# Designing a nanobody against a DUF4180 protein

A tyrosine on one of the target's helices meets several residues of the starting nanobody, offering both a ring to lean against and a hydrogen-bonding partner. The target is a DUF4180 domain-containing protein from Intestinibacter, possibly one domain of it. All structures and binding effects here come from computation, not experiment.

Target: MNYCNLTISIEDETGVMDAICQCFEHKTKNLMIDDKYLSDEFFDLKTGLAGICMQKFISYGIKAAVVLNRYDRVNDRFYELILELNKRDDFKFFNTLVEAQNHFNLTH

Starting nanobody: EVQLVESGGGLVQTGDSLRLSCAASGSITNIVSEAWFRQAPGKQRELVARVFGDGTLRYADFAKVRFTISRDTAKQTVYLQMSSLRPEDTAVYYCAVHTLQGRYWGQGTQVTVSS

Folding the sequences together gives this model.
Amino acid sequence: MNYCNLTISIEDETGVMDAICQCFEHKTKNLMIDDKYLSDEFFDLKTGLAGICMQKFISYGIKAAVVLNRYDRVNDRFYELILELNKRDDFKFFNTLVEAQNHFNLTH
Amino acid sequence: EVQLVESGGGLVQTGDSLRLSCAASGSITNIVSEAWFRQAPGKQRELVARVFGDGTLRYADFAKVRFTISRDTAKQTVYLQMSSLRPEDTAVYYCAVHTLQGRYWGQGTQVTVSS
């Protein structure tokens, strides 16, 4: 099980790039994200931050697993994005750390 | 297979209270939120109240004072306590569960409030 635990907040595009760099420093492309490291702006699709994050992660080959602990930021528009993303393997949302860990074990 | 079954609807008078129940027939995992929606004839379905997986609550403006959503996790049941009912509350009330993989809807229960 080889993944990096995100330890910095993604609050803007700089934070996105810092997260990518953290993965490379740990010599992995698998990024585990506790949702406390995702800003309120990430969950507000009007800011564009989620789109930037996903575009950059795809460009650098990062596979992300987000563990949701706080659900009130998942509005109807973001929920539709979750459903679309969870059909893919490169950026997925989970209710538990164990499920997210199992995802990384099954996809490599 | 999970089925959502609403109950507690009926005909009541203005000012009455009514409690709706929504029970799941099987185990539901990966819950994002549980909610009540309503649809009056000729109108779009609208949110009444939502409880998120972490227990946080959200109400539509018309429901904030008069309605209370609650959850009994052990029974896998969600309730809508409605008080001070008005004729404009007349609608079919639907239970919904949103999960990380998709949505479940109940068949609805009719609430009719006479003047």

Numbering is sequential along each chain and follows no antibody scheme. The nanobody's CDR2 loop meets the target's Y71, D72 and D76, while CDR3 reaches that central tyrosine, Y79, along with E80, N86, F93 and F94. Every replacement is in the nanobody, and each mutant is built from and compared with the current lead, initially the starting design.

## L to S at position 100

In CDR3, L100 rests against the target's F93 and F94, and its backbone hydrogen-bonds to N86. The mutant is predicted to bind much more weakly and is dropped. It cannot be placed reliably on the target, probably because small, polar serine cannot cover the two rings.

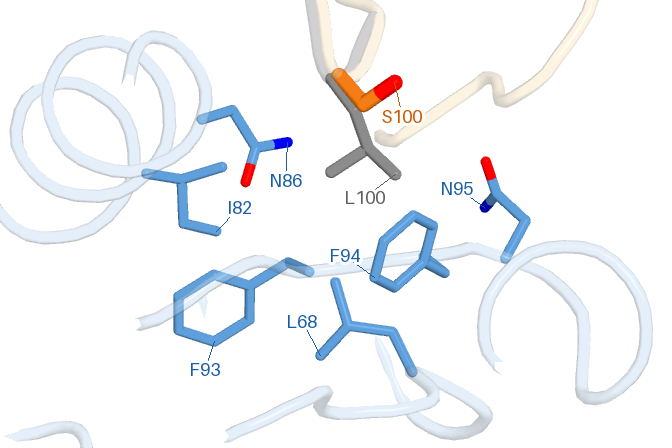
L to S at position 100, overlaid on the earlier pose near the target's N86, F93 and F94, with the old side chain gray, the new orange and the target blue. Throughout, dashed lines are the polar contacts of just the one model drawn; the discussion ignores those that don't recur across predictions.

## F to S at position 52, G to Y at 53, T to S at 99

F52 lies against the target's Y71 and D72, G53 grazes Y71, and the T99 backbone hydrogen-bonds to Y79. This mutant scores below the current lead. Its pose is uncertain; losing the F52 ring may matter, but the three effects cannot be separated.

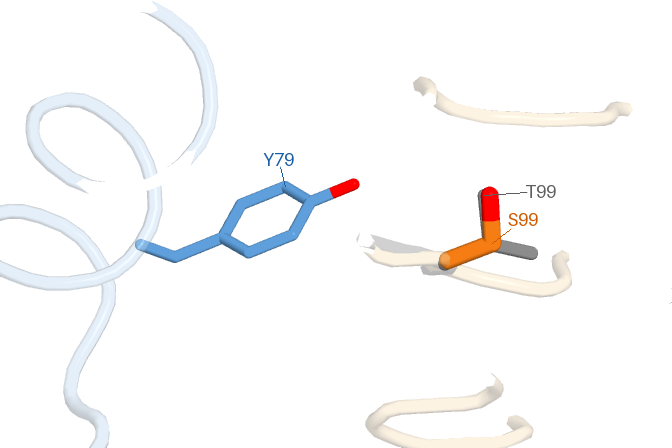
T to S at position 99, with the target's Y79.

## N to G at position 30, R to G at 50, L to I at 100

N30 in CDR1 brushes the target's N95 and E99, R50 forms a salt bridge with D76, and L100 covers F93 and F94. Predicted binding is weaker, so the current lead stays. No dependable pose emerges. The missing charge or isoleucine's different branching could be responsible.

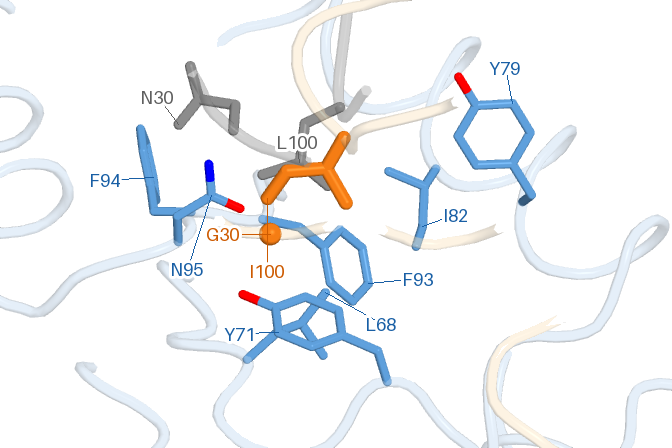
L to I at position 100 and N to G at 30, near the target's F93, F94 and N95.

## H to R at position 98

H98 in CDR3 leans on the target's Y79. The mutant is predicted to bind more tightly and becomes the current lead. R98 keeps that contact and adds a salt bridge with D76. Its long, positive side chain appears to serve ring and acid at once.

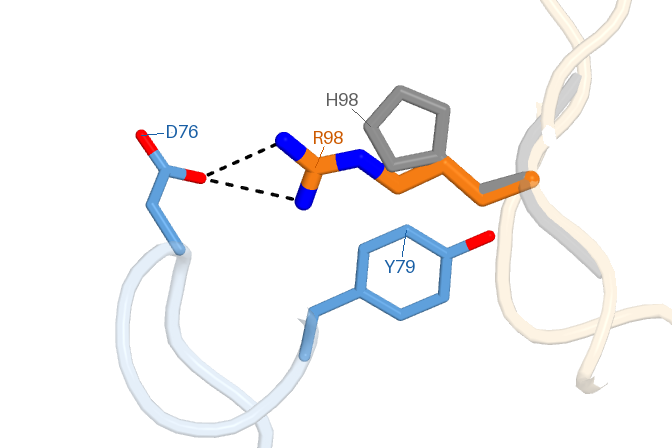
H to R at position 98, with the target's D76 and Y79.

## R to L at position 58, L to N at 100

R58 only skims the target's D72, while L100 sits against F93 and F94. The pair scores far below the current lead and is discarded. The pose is unreliable. By analogy with serine, polar asparagine at 100 is the likelier cause, though it is not isolated.

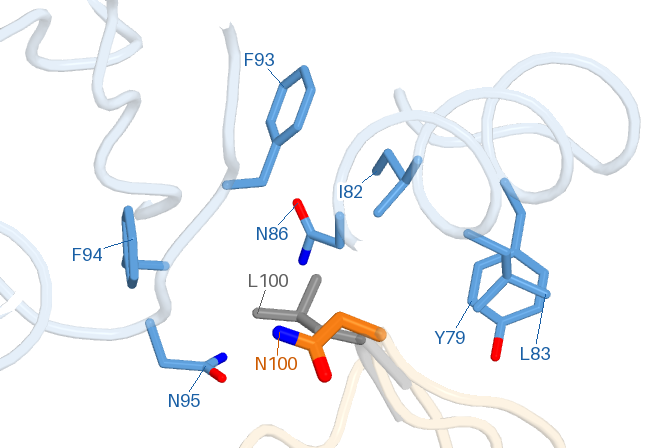
L to N at position 100, overlaid on the earlier pose near the target's N86, F93 and F94.

## I to L at position 31, G to L at 53, D to N at 54

The I31 backbone hydrogen-bonds to the target's N95, and G53 hardly reaches Y71. D54 lies against Y71 and bonds to its backbone, close to the like-charged D72.

Tighter binding is predicted, and all three replacements are kept. L31 retains the backbone bond, and L53 contacts Y71 and N95. N54 stays against Y71 but now bonds to the N69 backbone, while the nanobody's V32 leaves Y71. Added nonpolar contact and relief of charge repulsion may both contribute.

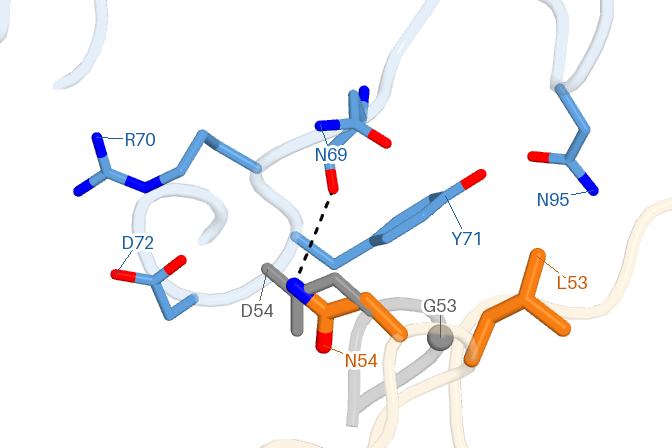
D to N at position 54 and G to L at 53, near the target's N69, Y71, D72 and N95.

## G to D at position 55

G55 in CDR2 has no lasting contact with the target. The mutant scores about level with the current lead and is not adopted. D55 makes no steady contact either, which may explain the indifference, although the nanobody's R58 gains a hydrogen bond to the D72 backbone.

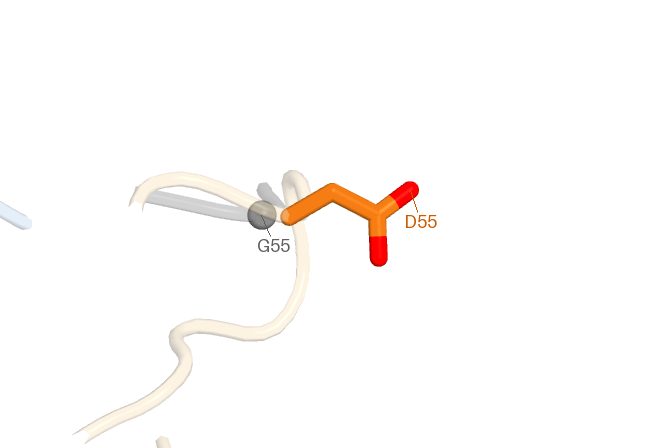
G to D at position 55, with no target residue near enough to draw.

## T to V at position 56

T56 makes only glancing contact with the target's D72. Predicted binding is much tighter, making this the current lead. V56 settles against D72, and the nanobody's N54 gains a hydrogen bond to it, while L53 loses N95. Exchanging a hydroxyl for a methyl may seat CDR2 more snugly around the aspartate.

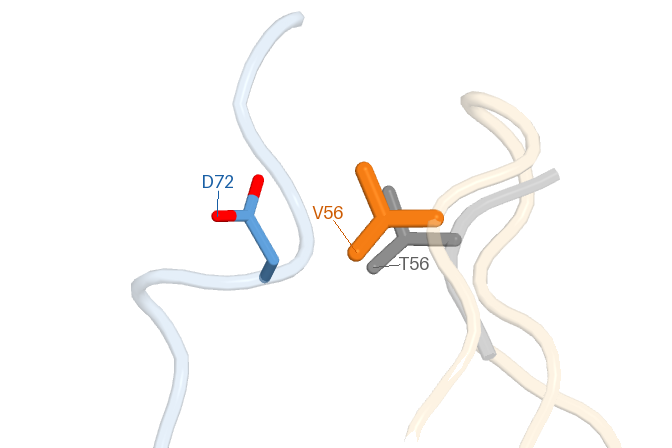
T to V at position 56, with the target's D72.

## F to L at position 52, R to M at 103

F52 contacts the target's Y71 and D72; R103 lies along Y79 and forms a salt bridge with E80. The mutant falls far below the current lead in score. L52 keeps both contacts, but neutral M103 loses the bridge and scarcely meets Y79. The nanobody's N54 and V56 also release D72, though L53 regains N95. Either replacement could account for the drop.

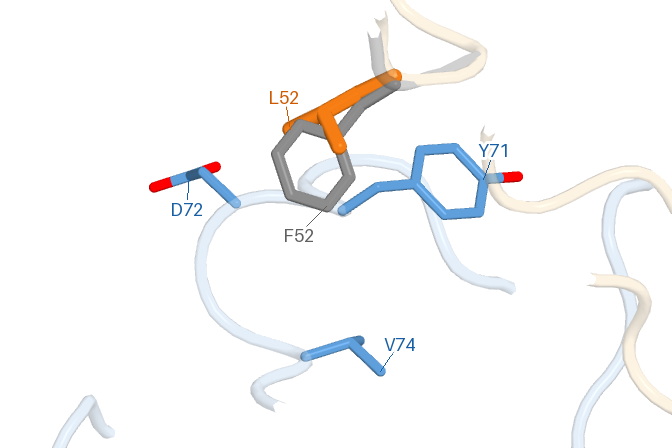
F to L at position 52, with the target's Y71, D72 and V74.

## F to M at position 52, R to S at 58, R to K at 103

F52 rests on the target's Y71 and D72, R58 brushes D72, and R103 engages Y79 and E80. Much weaker binding is predicted, and the current lead stands. K103 preserves both contacts, but M52 holds only Y71, S58 has no steady partner, and N54 and V56 again release D72. This hints that the F52 ring supports CDR2's fit.

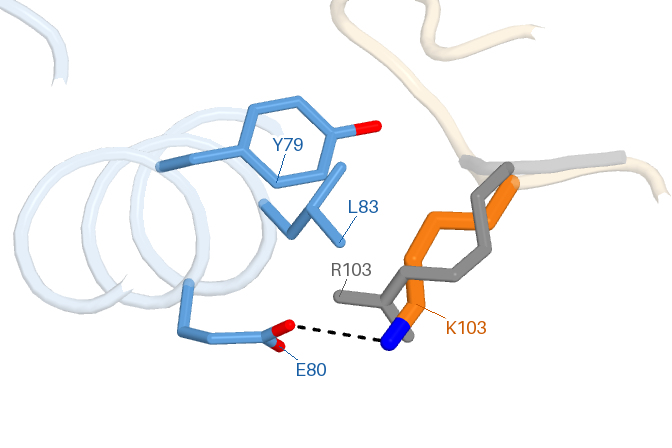
R to K at position 103, with the target's Y79, E80 and L83.

## N to G at position 30, R to K at 58

N30 now hydrogen-bonds to the target's N95 and E99, while R58 grazes D72. The mutant scores above the current lead and replaces it. G30 bonds to N95 through its backbone, K58 has no stable contact, and the nanobody's N54 loses its bond to N69. These contacts do not explain the gain.

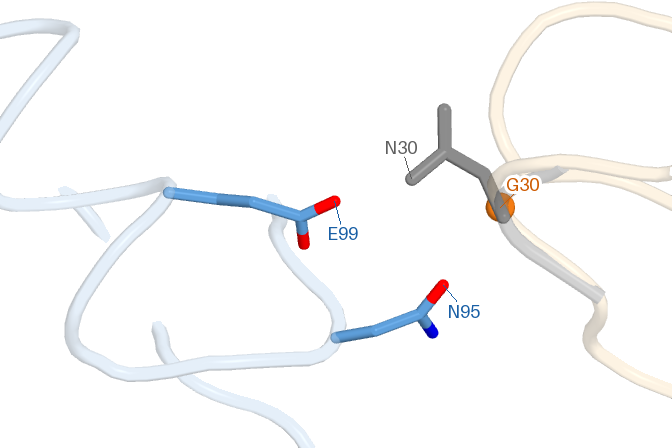
N to G at position 30, with the target's N95 and E99.

## L to S at position 100, in the current lead

L100 still covers the target's F93 and F94 and bonds to N86 through its backbone. The mutant is predicted to bind far more weakly and is set aside. Again no trustworthy pose results, suggesting that gains elsewhere cannot make up for this leucine.

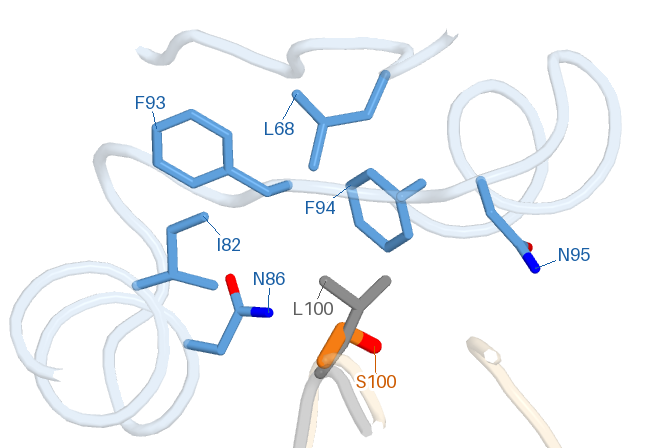
L to S at position 100, near the target's N86, F93 and F94.

## L to R at position 31

The L31 backbone hydrogen-bonds to the target's N95. Predicted binding is essentially unchanged, so leucine stays. R31 keeps the bond, as expected of a backbone interaction. Elsewhere, the nanobody's G30 loses its bond to N95 and R103 gains contact with Y79.

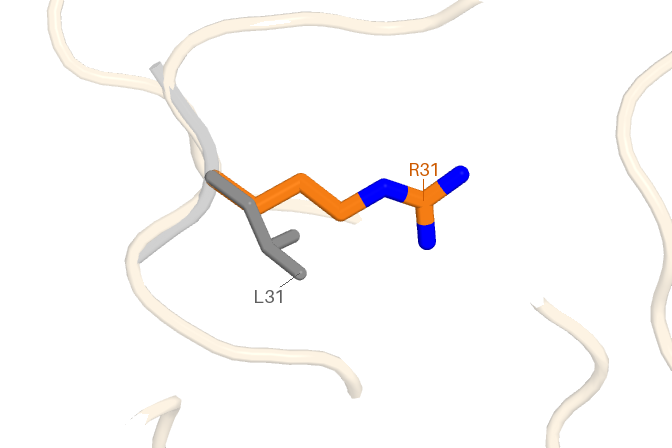
L to R at position 31, with no target residue near enough to draw.

## T to K at position 99, L to Y at 100, G to L at 102

The T99 and G102 backbones hydrogen-bond to the target's Y79, and L100 meets N86, F93 and F94. This mutant scores far below the current lead and is dropped. Its placement is uncertain; three larger side chains may crowd the tip of CDR3.

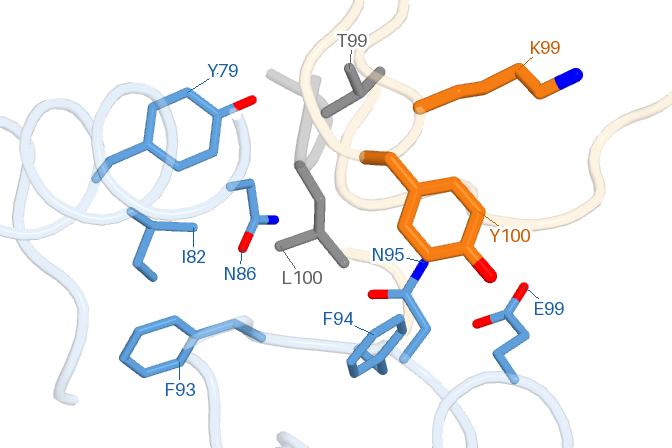
L to Y at position 100 and T to K at 99, near the target's Y79, F93 and F94.

## R to K at position 98

R98 pairs with the target's D76 and leans on Y79. The prediction is much weaker binding, so arginine stays. K98 keeps both contacts, yet the nanobody's G30 and N54 lose their bonds to N95 and D72, while N54 regains N69 and R103 meets Y79. Charge alone seems insufficient: arginine's flat guanidinium group may fit better between acid and ring.

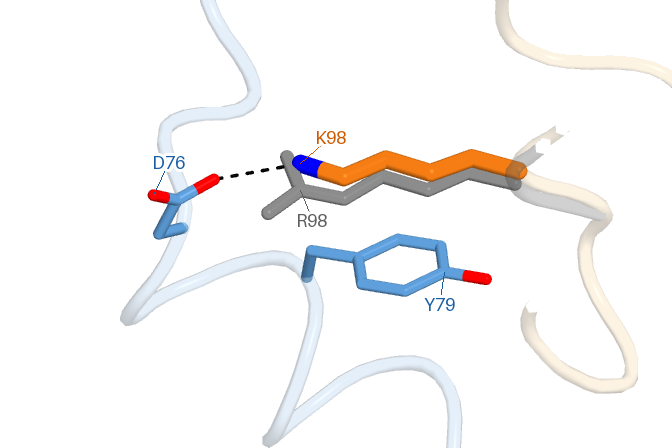
R to K at position 98, with the target's D76 and Y79.

## F to G at position 52, T to F at 99, R to E at 103

F52 contacts the target's Y71 and D72, the T99 backbone bonds to Y79, and R103 pairs with E80. The mutant scores far below the current lead, which is retained. F99 keeps the backbone bond, but G52 and E103 only graze Y71 and Y79 respectively. The nanobody's N54 loses Y71 and D72, and G30 loses N95, while S33 gains Y71 and L53 gains L68 and N69. Removing a ring and reversing a charge near E80 are both plausible costs.

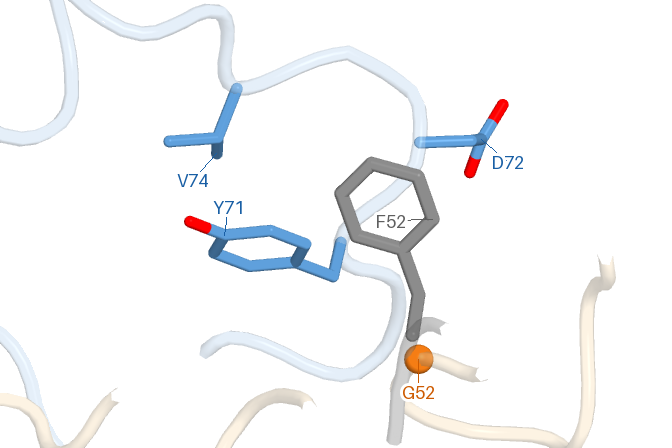
F to G at position 52, with the target's Y71, D72 and V74.

## The final design

The best design carries G30, L31, L53, N54, V56, K58 and R98. It is predicted to bind much more tightly than the start, with a confidently modelled interface.

Final nanobody: EVQLVESGGGLVQTGDSLRLSCAASGSITGLVSEAWFRQAPGKQRELVARVFLNGVLKYADFAKVRFTISRDTAKQTVYLQMSSLRPEDTAVYYCAVRTLQGRYWGQGTQVTVSS

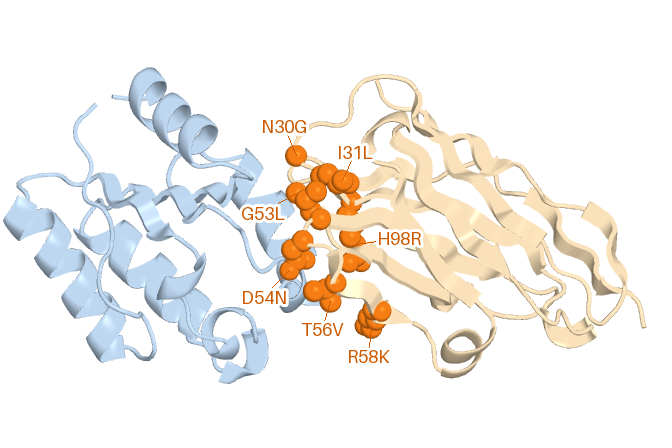
The final complex, with the target pale blue, the nanobody pale orange and side chains that differ from the start as orange spheres.

## What this target wants

In CDR3, the predictions favor leucine at 100 against the target's F93 and F94, and arginine at 98 spanning D76 and Y79. They also support a positive residue at 103 facing E80, with the backbones of 99 and 102 bonded to Y79.

In CDR2, they favor valine at 56 against the target's D72, and F52, L53 and neutral N54 around Y71, although those three were never changed singly. CDR1 holds N95 through its backbone, and positions 31 and 55 tolerate the charged residues tried.

The predictions argue against a small polar residue at 100 or lysine at 98 and, less directly, against removing the F52 ring, enlarging the CDR3 tip or pointing acids toward the target's D72 and E80.